The target was a putative pterin-4-alpha-carbinolamine dehydratase from Pseudomonadota. The site was a mostly helical surface edged by loops, with a hydrophobic patch beside a cluster of charged residues.

Target sequence: MTQDVSRSGSKTMSEDLATQSCTPCRGGVPPLTPDEAEALLQQAPGWELADGATRLERRFTFGNFAQALAFVNGVGQLAEAQGHHPEISFGWGHATVSWRTKKIKGLHRNDFIMAVKTSEMAEGNDGGG

Starting antibody Fv: VH: EVQLVESGAEVKKPGSSVKVSCKASGYNFLVSVSHWVRQAPGQGLEWMGGIQLLNDKIYYAQKFQGRVTITADESTSTAYMELSSLRSEDTAVYYCARSQYGFLSGMDVWGQGTTVTVSS VL: QSALTQPASVSGSLGQSVTISCTGTSSDVGRYSFVSWYQQHPGKAPNLMIYEDKRPSGVSNRFSGSKSGNTASLTISGLQAEDEADYYCSSRPSRNTLVFGGGTKLTVL

Computed backbone of the complex, before any changes:
């Protein structure tokens, strides 16, 4: 009944974000509403909405600094390939990754696509243990 | 330079095991998935499994579960595939391949293939 | 492990277009899985042509991928002799599993 929230480009809420690629986000597109962001968040367990649902964030944990660095570099490579870039902070045994779409000052479907791809890279190493 | 170099051809008897190595260079070995794919003569590609060291995950195709062991050594950037209880139908070319940042990228770099021949 | 169905062979004439199909279930192609396409010449390792909706660097823009429902398609336009090869689709039906289609031999007439 409320599943009529289809996205442009013929995708539905039931389609797996992990199998999608980022699309260019043009200016003037409104950011996702908090309700829309919460719906997409169901596909991104371990991520949290921040700053009034304008940003996604997740902290990952690792066994040492080398693993954290490898993860950060992997996220960087993914970001370059998809044309959508995060903010990252990291140190010995941890990394925090943040996604948002600066152009629209909020969240876009791309941010959730990247969040899911980020999680799949680190699956089994999340700090939620 | 990104490359994968596999160990040399093997001739094996039925019932034995084979272990193929795949030395990686030029990329982030921890984050990438190292895959093993085989191809019997005149046949198609068959995914056997893969390993991602960052998350300590090893993936096996159901067909090979129990006969294949996939490992990797971070210090040498080398992946290994061992297939036990060999049969004549295991005669194939065994490829290693990487997907750069998990399963979500395609297998964009391949080894040259290792021919394993199983005969009496 | 070939849950993906491809035609055994297709053919096309030089300069024409050909489409190779790859049909699976909703979990193989539709909702969850991405589809990749590989080209393999005799005696060589496979070469990645398409992943999701992207071409890797160095792959001709004559190659394009699409999907609709449970069917993915590889389209090769402007066929050239060098396009004669075997083509495989691949999908990820679950988080822990990857499968190849049975392969399609393309003959350029």
């Amino acid at each position: 009944m409320t599943q009529d929230v289809s996205r442009s480009g013929s995708k539905t809420m039931s389609e797996d974000l992990a199998t999608q690629s980022c699309t260019p986000c043009r200016g003037g597109v409104p950011p996702l509403t908090p309700d829309e962001a919460e719906a997409l968040l169901q596909q991104a367990p371990g991520w949290e909405l921040a700053d009034g649902a304008t940003r996604l964030e997740r902290r990952f944990t690792f066994g040492n600094f080398a693993q954290a660095l490898a993860f950060v570099n992997g996220v960087g490579q993914l970001a370059e390939a998809q044309g959508h870039h995060p903010e990252i902070s990291f140190g010995w045994g941890h990394a925090t990754v943040s996604w948002r779409t600066k152009k629209i000052k909020g969240l876009h479907r791309n941010d959730f696509i990247m969040a899911v791809k980020t999680s799949e890279m680190a699956e089994g190493n999340d700090g939620g243990g | 330079e990104v490359q994968l170099v596999e160990s040399g051809a093997e001739v094996k008897k039925p019932g034995s095991s084979v272990k193929v190595s795949c030395k990686a260079s030029g990329y982030n070995f921890l984050v990438s998935v190292s895959h093993w794919v085989r191809q019997a003569p005149g046949q198609g590609l068959e995914w056997m499994g893969g390993i991602q060291l960052l998350n300590d995950k090893i993936y096996y195709a159901q067909k090979f579960q129990g006969r294949v062991t996939i490992t990797a050594d971070e210090s040498t950037s080398t992946a290994y595939m061992e297939l036990s209880s060999l049969r004549s139908e295991d005669t194939a070319v065994y490829y290693c391949a990487r997907s750069q940042y998990g399963f979500l990228s395609g297998m964009d770099v391949w080894g040259q293939g290792t021919t394993v021949t199983v005969s009496s | 492990q070939s849950a993906l169905t491809q035609p055994a062979s297709v053919s096309g004439s030089l300069g024409q277009s050909v489409t190779i199909s790859c049909t699976g279930t909703s979990s193989d192609v539709g909702r969850y899985s991405f589809v990749s396409w590989y080209q393999q010449h005799p005696g060589k390792a496979p070469n990645l042509m398409i992943y999701e909706d992207k071409r890797p660097s160095g792959v001709s823009n004559r190659f394009s991928g699409s999907k609709s429902g449970n069917t993915a398609s590889l389209t090769i336009s402007g066929l050239q002799a060098e396009d004669e090869a075997d083509y495989y689709c691949s999908s990820r039906p679950s988080r822990n599993t990857l499968v190849f289609g049975g392969g399609t031999k393309l003959t350029v007439l």

All structures and binding outcomes here were predicted by computation, not measured. Numbering is sequential along each chain. Binder residues are marked heavy or light, and all others belong to the target.

## Mutant 1

The change was heavy L104I, in CDR-H3, where the leucine rested against target K117 and E120. With isoleucine there, the binder's predicted hold on the target tightened, and this became the baseline.

Isoleucine kept both partners, while heavy V31 lost touch with target G74. The contacts did not explain the gain, though a beta-branched side chain may have fitted better against the aliphatic stems of those charged residues.

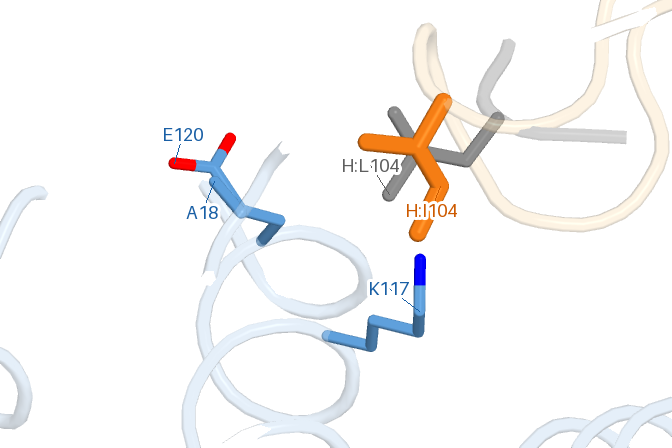
Heavy L104I beside target A18, K117 and E120, with the old side chain gray, the new one orange and the target blue. Only one of the repeated predictions is pictured each time, with dashes for its possible hydrogen bonds; the discussion ignores those that don't recur across predictions.

## Mutant 2

Next came heavy Q52K + heavy I58T + heavy Y101F. The glutamine hydrogen-bonded to the target M121 backbone, and the isoleucine had no lasting contact. The tyrosine lay against target Q77, L78, A81 and M121 and hydrogen-bonded to the Q77 backbone. The computed binding call was a gain, and all three changes were carried forward.

Heavy K52 bonded to the backbones of both E120 and M121 and leaned on E123. Heavy F101 gave up the hydrogen bond but kept the packing. Lysine plausibly suited the acidic helix end, and phenylalanine the greasy patch, but neither was tested alone.

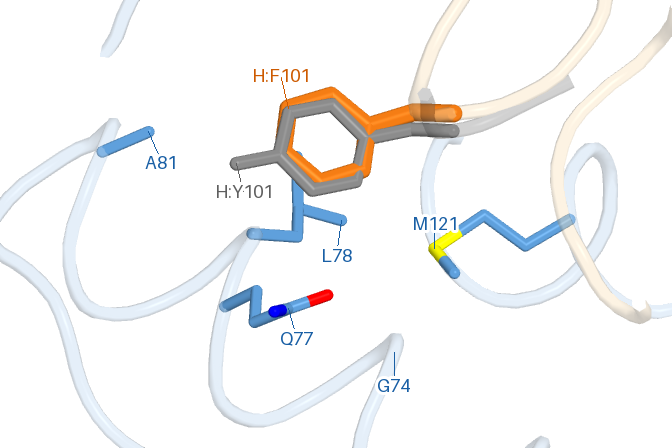
Heavy Y101F among target G74, Q77, L78, A81 and M121.

## Mutant 3

This combined heavy S32A + light D28E + light Y32L + light N96D. The serine and aspartate had no stable target partners, the tyrosine grazed target M13 through D16, and the asparagine grazed E123. The changes helped predicted binding, so the baseline took all four.

The pose shifted and light F34 reached target A18. Light E52 lost its bonds to S21 and K117, and light R92 lost a salt bridge to D16 picked up in mutant 2. Light D96 sat near the like-charged E123, and the other new residues made no regular contact. These contacts offered no clear reason for the improvement.

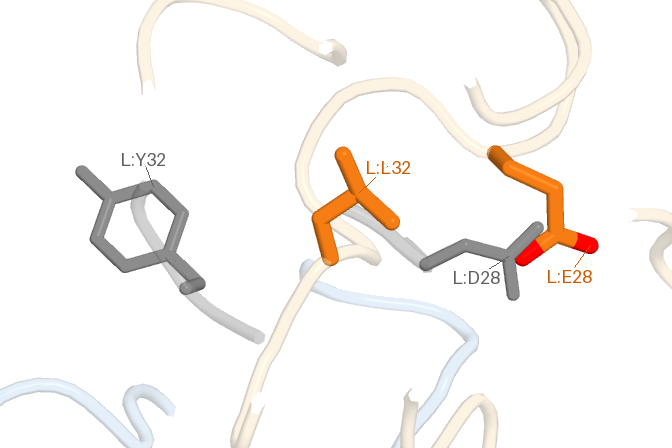
Light Y32L and light D28E, with the old binder laid onto the new pose and no target residue near enough to draw.

## Mutant 4

In heavy L54H + heavy Q100K + light R92H, the leucine had nestled against target F62, Q67 and F71, the glutamine had brushed Q77, and the arginine had formed a salt bridge with E120. The predicted hold loosened sharply, and the baseline stayed.

No reliable pose emerged. Putting a polar ring in an aromatic patch and removing a salt bridge were both plausible costs.

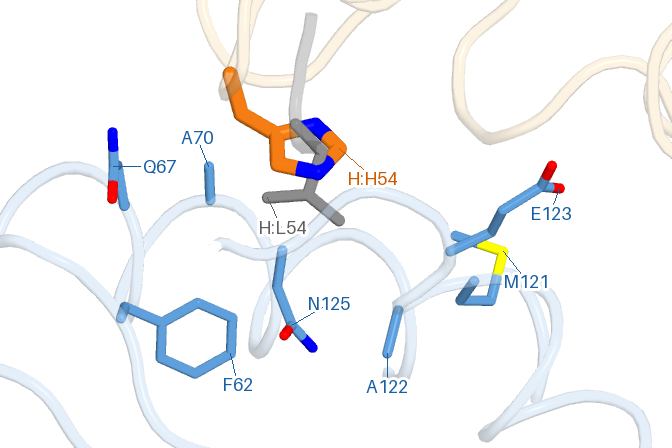
Heavy L54H near target F62, Q67, A70 and M121.

## Mutant 5

The changes were heavy K52N + light R31M + light R92N + light P93T. In the baseline, heavy K52 had its backbone bonds plus a salt bridge to target E123, and light R92 paired with E120. The other two lacked steady contacts. The predicted call was a large loss, so nothing was kept.

The binder could not be placed with confidence. It probably suffered from losing positive charge opposite the two glutamates.

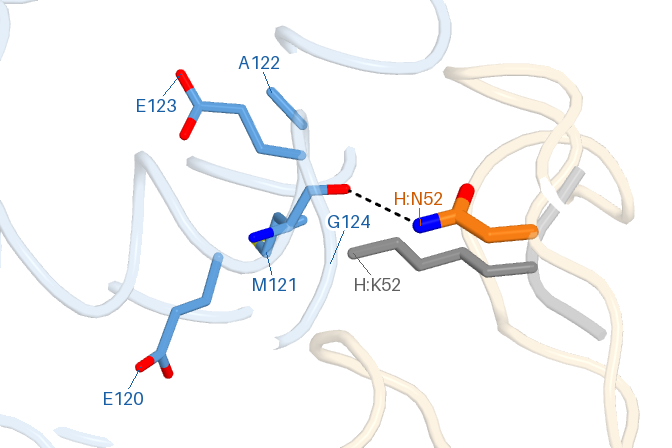
Heavy K52N beside target E120 through G124.

## Mutant 6

Here heavy A32S + heavy Q100P + heavy F101Y + heavy I104L restored three starting residues and added a proline. The alanine had no regular partner, the glutamine skimmed target Q77, the phenylalanine covered the L78 patch, and the isoleucine met K117 and E120. The changes badly hurt predicted binding and were dropped.

In a shifted pose, heavy Y101 lacked the A81 contact, heavy L104 added L78, and neither serine nor proline engaged the target. Proline may have distorted CDR-H3, but its effect could not be separated from the reversions.

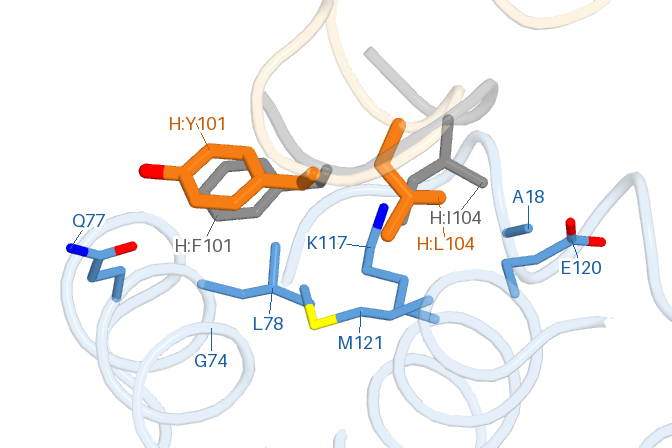
Heavy F101Y and heavy I104L with target Q77, L78, K117, E120 and M121.

## Mutant 7

Light R92Y alone replaced a CDR-L3 arginine that was salt-bridged to target E120. The modelled hold became far looser, and the baseline kept its arginine.

Tyrosine still hydrogen-bonded to E120, but the pose moved. Heavy K52 lost its bridge to E123, light F34 left A18, and light E52 left T19. This suggested that the charge pair helped position both chains in a way a neutral hydrogen bond could not.

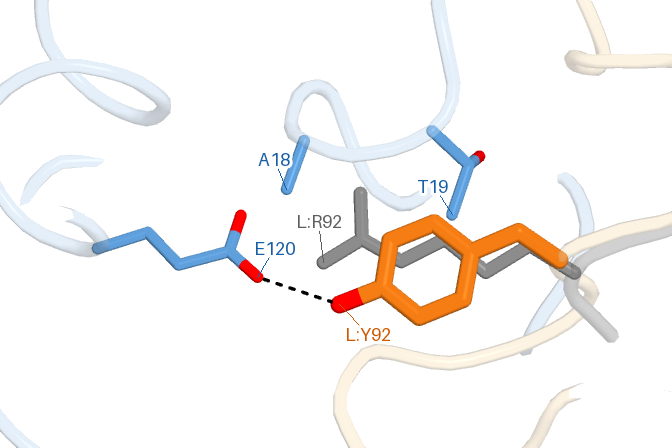
Light R92Y near target A18, T19 and E120, with the old binder laid onto the new pose.

## Mutant 8

This was heavy N28G + heavy L54R + light R95N. The asparagine bonded to the target A70 backbone, the leucine sat against F62, Q67 and F71, and the arginine paired with E120. The computed call was a large loss, leaving the baseline in place.

There was no trustworthy pose to inspect. Two polar links had lost their side chains and a charge had been placed at the aromatic patch, any of which could have mattered.

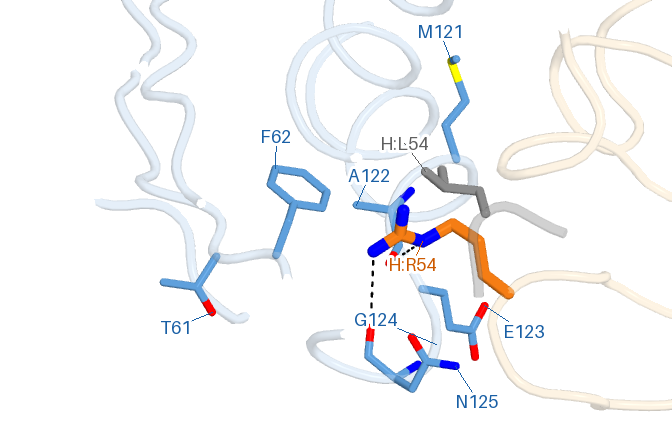
Heavy L54R near target F62 and M121 through N125.

## Mutant 9

Heavy L30Q + heavy V31I + heavy I104Y altered two CDR-H1 residues touching target A70 and the isoleucine against K117 and E120. The changes severely hurt predicted binding and were discarded.

The pose was too uncertain to read. Tyrosine may have been too bulky, or the CDR-H1 replacements may have spoiled a close nonpolar fit.

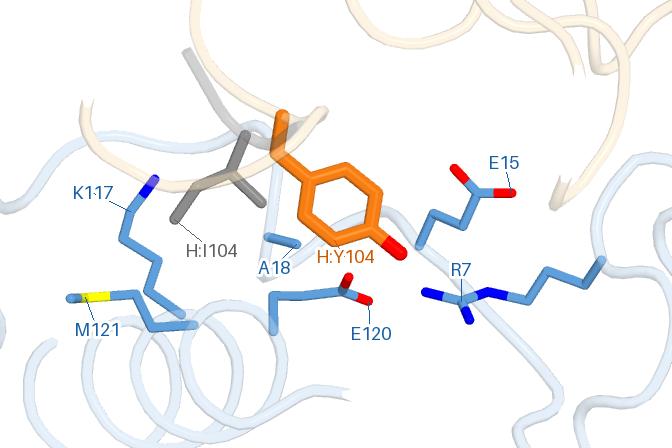
Heavy I104Y laid onto the earlier pose, near target A18, K117, E120 and M121.

## Mutant 10

In heavy V31I + heavy Y59L + heavy I104T, the valine had touched target A70, the tyrosine had just reached E123, and the isoleucine had lain against K117 and E120. The predicted hold weakened greatly, so the baseline stood.

The pose shifted, with heavy I31 still on A70 and heavy L59 unengaged. Hydrogen bonds appeared from heavy T104 to E120, heavy Q100 to Q77 and light E52 to S21. These apparently did not make up for losses that included the packing at heavy 104 and the heavy K52 salt bridge.

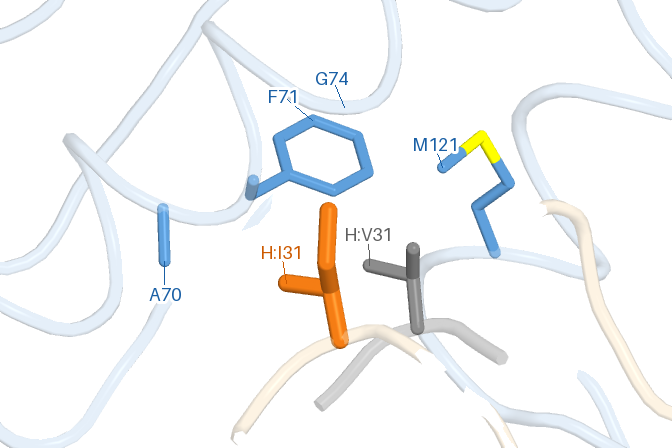
Heavy V31I beside target A70, F71, G74 and M121.

## Mutant 11

The set was heavy K52W + light R31V + light S94Y. Only the lysine had consistently engaged the target, at E120, M121 and E123. The modelled call was a large loss, and the set was not adopted.

The binder took a different pose, with heavy W52 against E120 and M121 and light Y94 grazing T19. Aromatic bulk was probably a poor substitute for lysine's charge and backbone bonds.

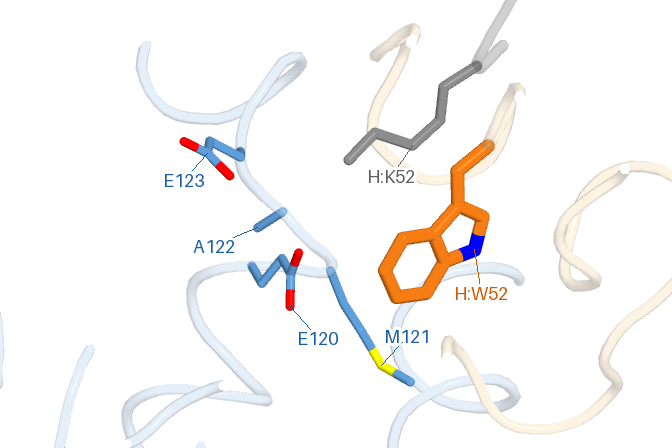
Heavy K52W beside target E120 through E123.

## Mutant 12

This joined heavy Q100Y + light E52Q + light K54T + light S94N. The glutamine brushed target Q77, the glutamate rested on T19, the lysine skimmed S21, and the serine had no fixed partner. The changes greatly hurt predicted binding, and none was retained.

Heavy Y100 both packed against and hydrogen-bonded to Q77, while the altered light positions had the same contacts as before. The E123 salt bridge passed from heavy K52 to light R92. That swap may have been costly, but it did not clearly explain so large a drop.

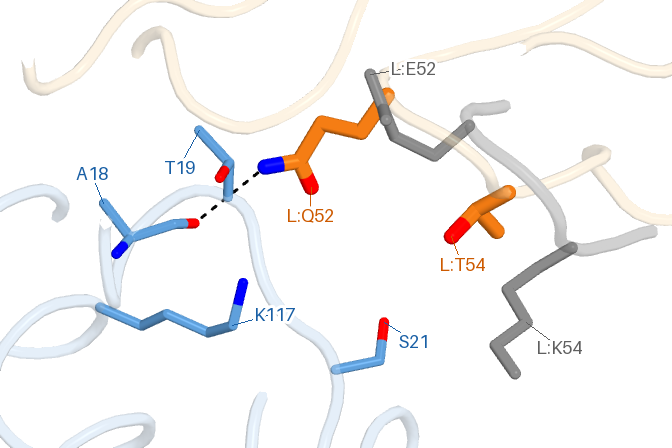
Light E52Q and light K54T near target A18, T19, S21 and K117.

## Mutant 13

Heavy N28M + heavy K52M + light R95Y replaced the asparagine bonded to target A70, the lysine engaging E120, M121 and E123, and an arginine paired with E120. The computed hold loosened drastically, and the baseline was unchanged.

No dependable pose was found. Removing hydrogen bonds and two positive charges together was the likely cause.

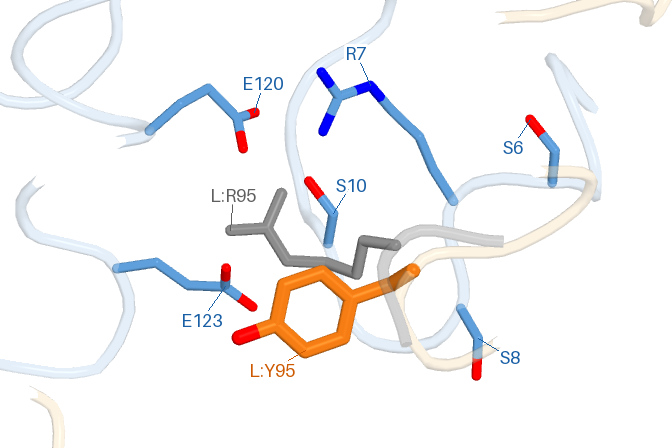
Light R95Y laid onto the earlier pose, near target R7, E120 and E123.

## Mutant 14

In heavy L54F + heavy I104L + heavy D108A + light V29I, the leucine had contacted target F62, Q67 and F71, and the isoleucine K117 and E120. The other two had no persistent contacts. The predicted call was a large loss, so the changes were set aside.

Heavy F54 additionally reached A70 and N125, and heavy L104 reached A18. However, heavy N28 and heavy V31 lost A70, and light F34 lost A18. The new side chains may have displaced useful neighbors, though the other two changes could also have affected loop shape.

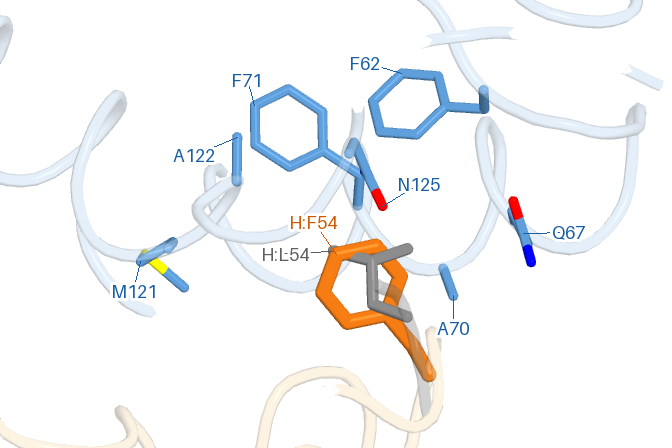
Heavy L54F among target F62, Q67, A70, F71 and N125.

## What the predictions favored

The best design was mutant 3, with a confidently modelled interface and far better predicted binding than the start. It carried heavy S32A + heavy Q52K + heavy I58T + heavy Y101F + heavy L104I + light D28E + light Y32L + light N96D.

Final sequence: VH: EVQLVESGAEVKKPGSSVKVSCKASGYNFLVAVSHWVRQAPGQGLEWMGGIKLLNDKTYYAQKFQGRVTITADESTSTAYMELSSLRSEDTAVYYCARSQFGFISGMDVWGQGTTVTVSS VL: QSALTQPASVSGSLGQSVTISCTGTSSEVGRLSFVSWYQQHPGKAPNLMIYEDKRPSGVSNRFSGSKSGNTASLTISGLQAEDEADYYCSSRPSRDTLVFGGGTKLTVL

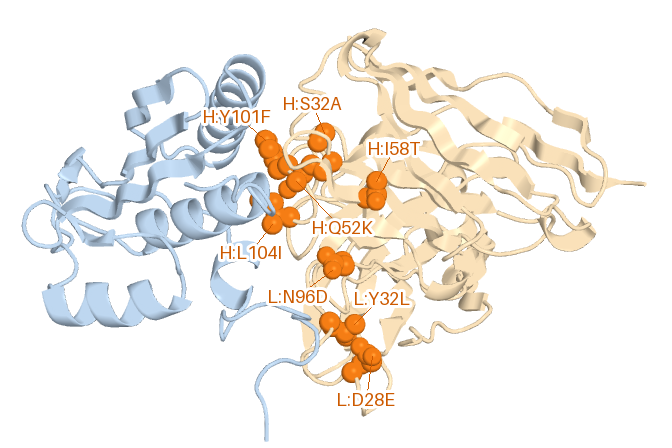
The final complex, with the target pale blue, the binder pale orange and side chains that differ from the start as orange spheres.

The predictions favored positive charge facing target E120 and E123, supplied by lysine at heavy 52 and arginines at light 92 and 95. Beside that, they favored well-fitted hydrophobic side chains: isoleucine at heavy 104 against K117 and E120, phenylalanine at heavy 101 on the L78 patch, and leucine at heavy 54 against F62 and F71. Heavy L30 and heavy V31 covered A70, while asparagines at heavy 28 and 55 bonded to the target backbone.

Only the preferences at heavy 104 and light 92 were tested by single changes, so the rest were less certain. On that evidence, the predictions argued against neutralizing the positive residues, putting polar or bulkier side chains at the hydrophobic positions, or trading established contacts for extra ones elsewhere.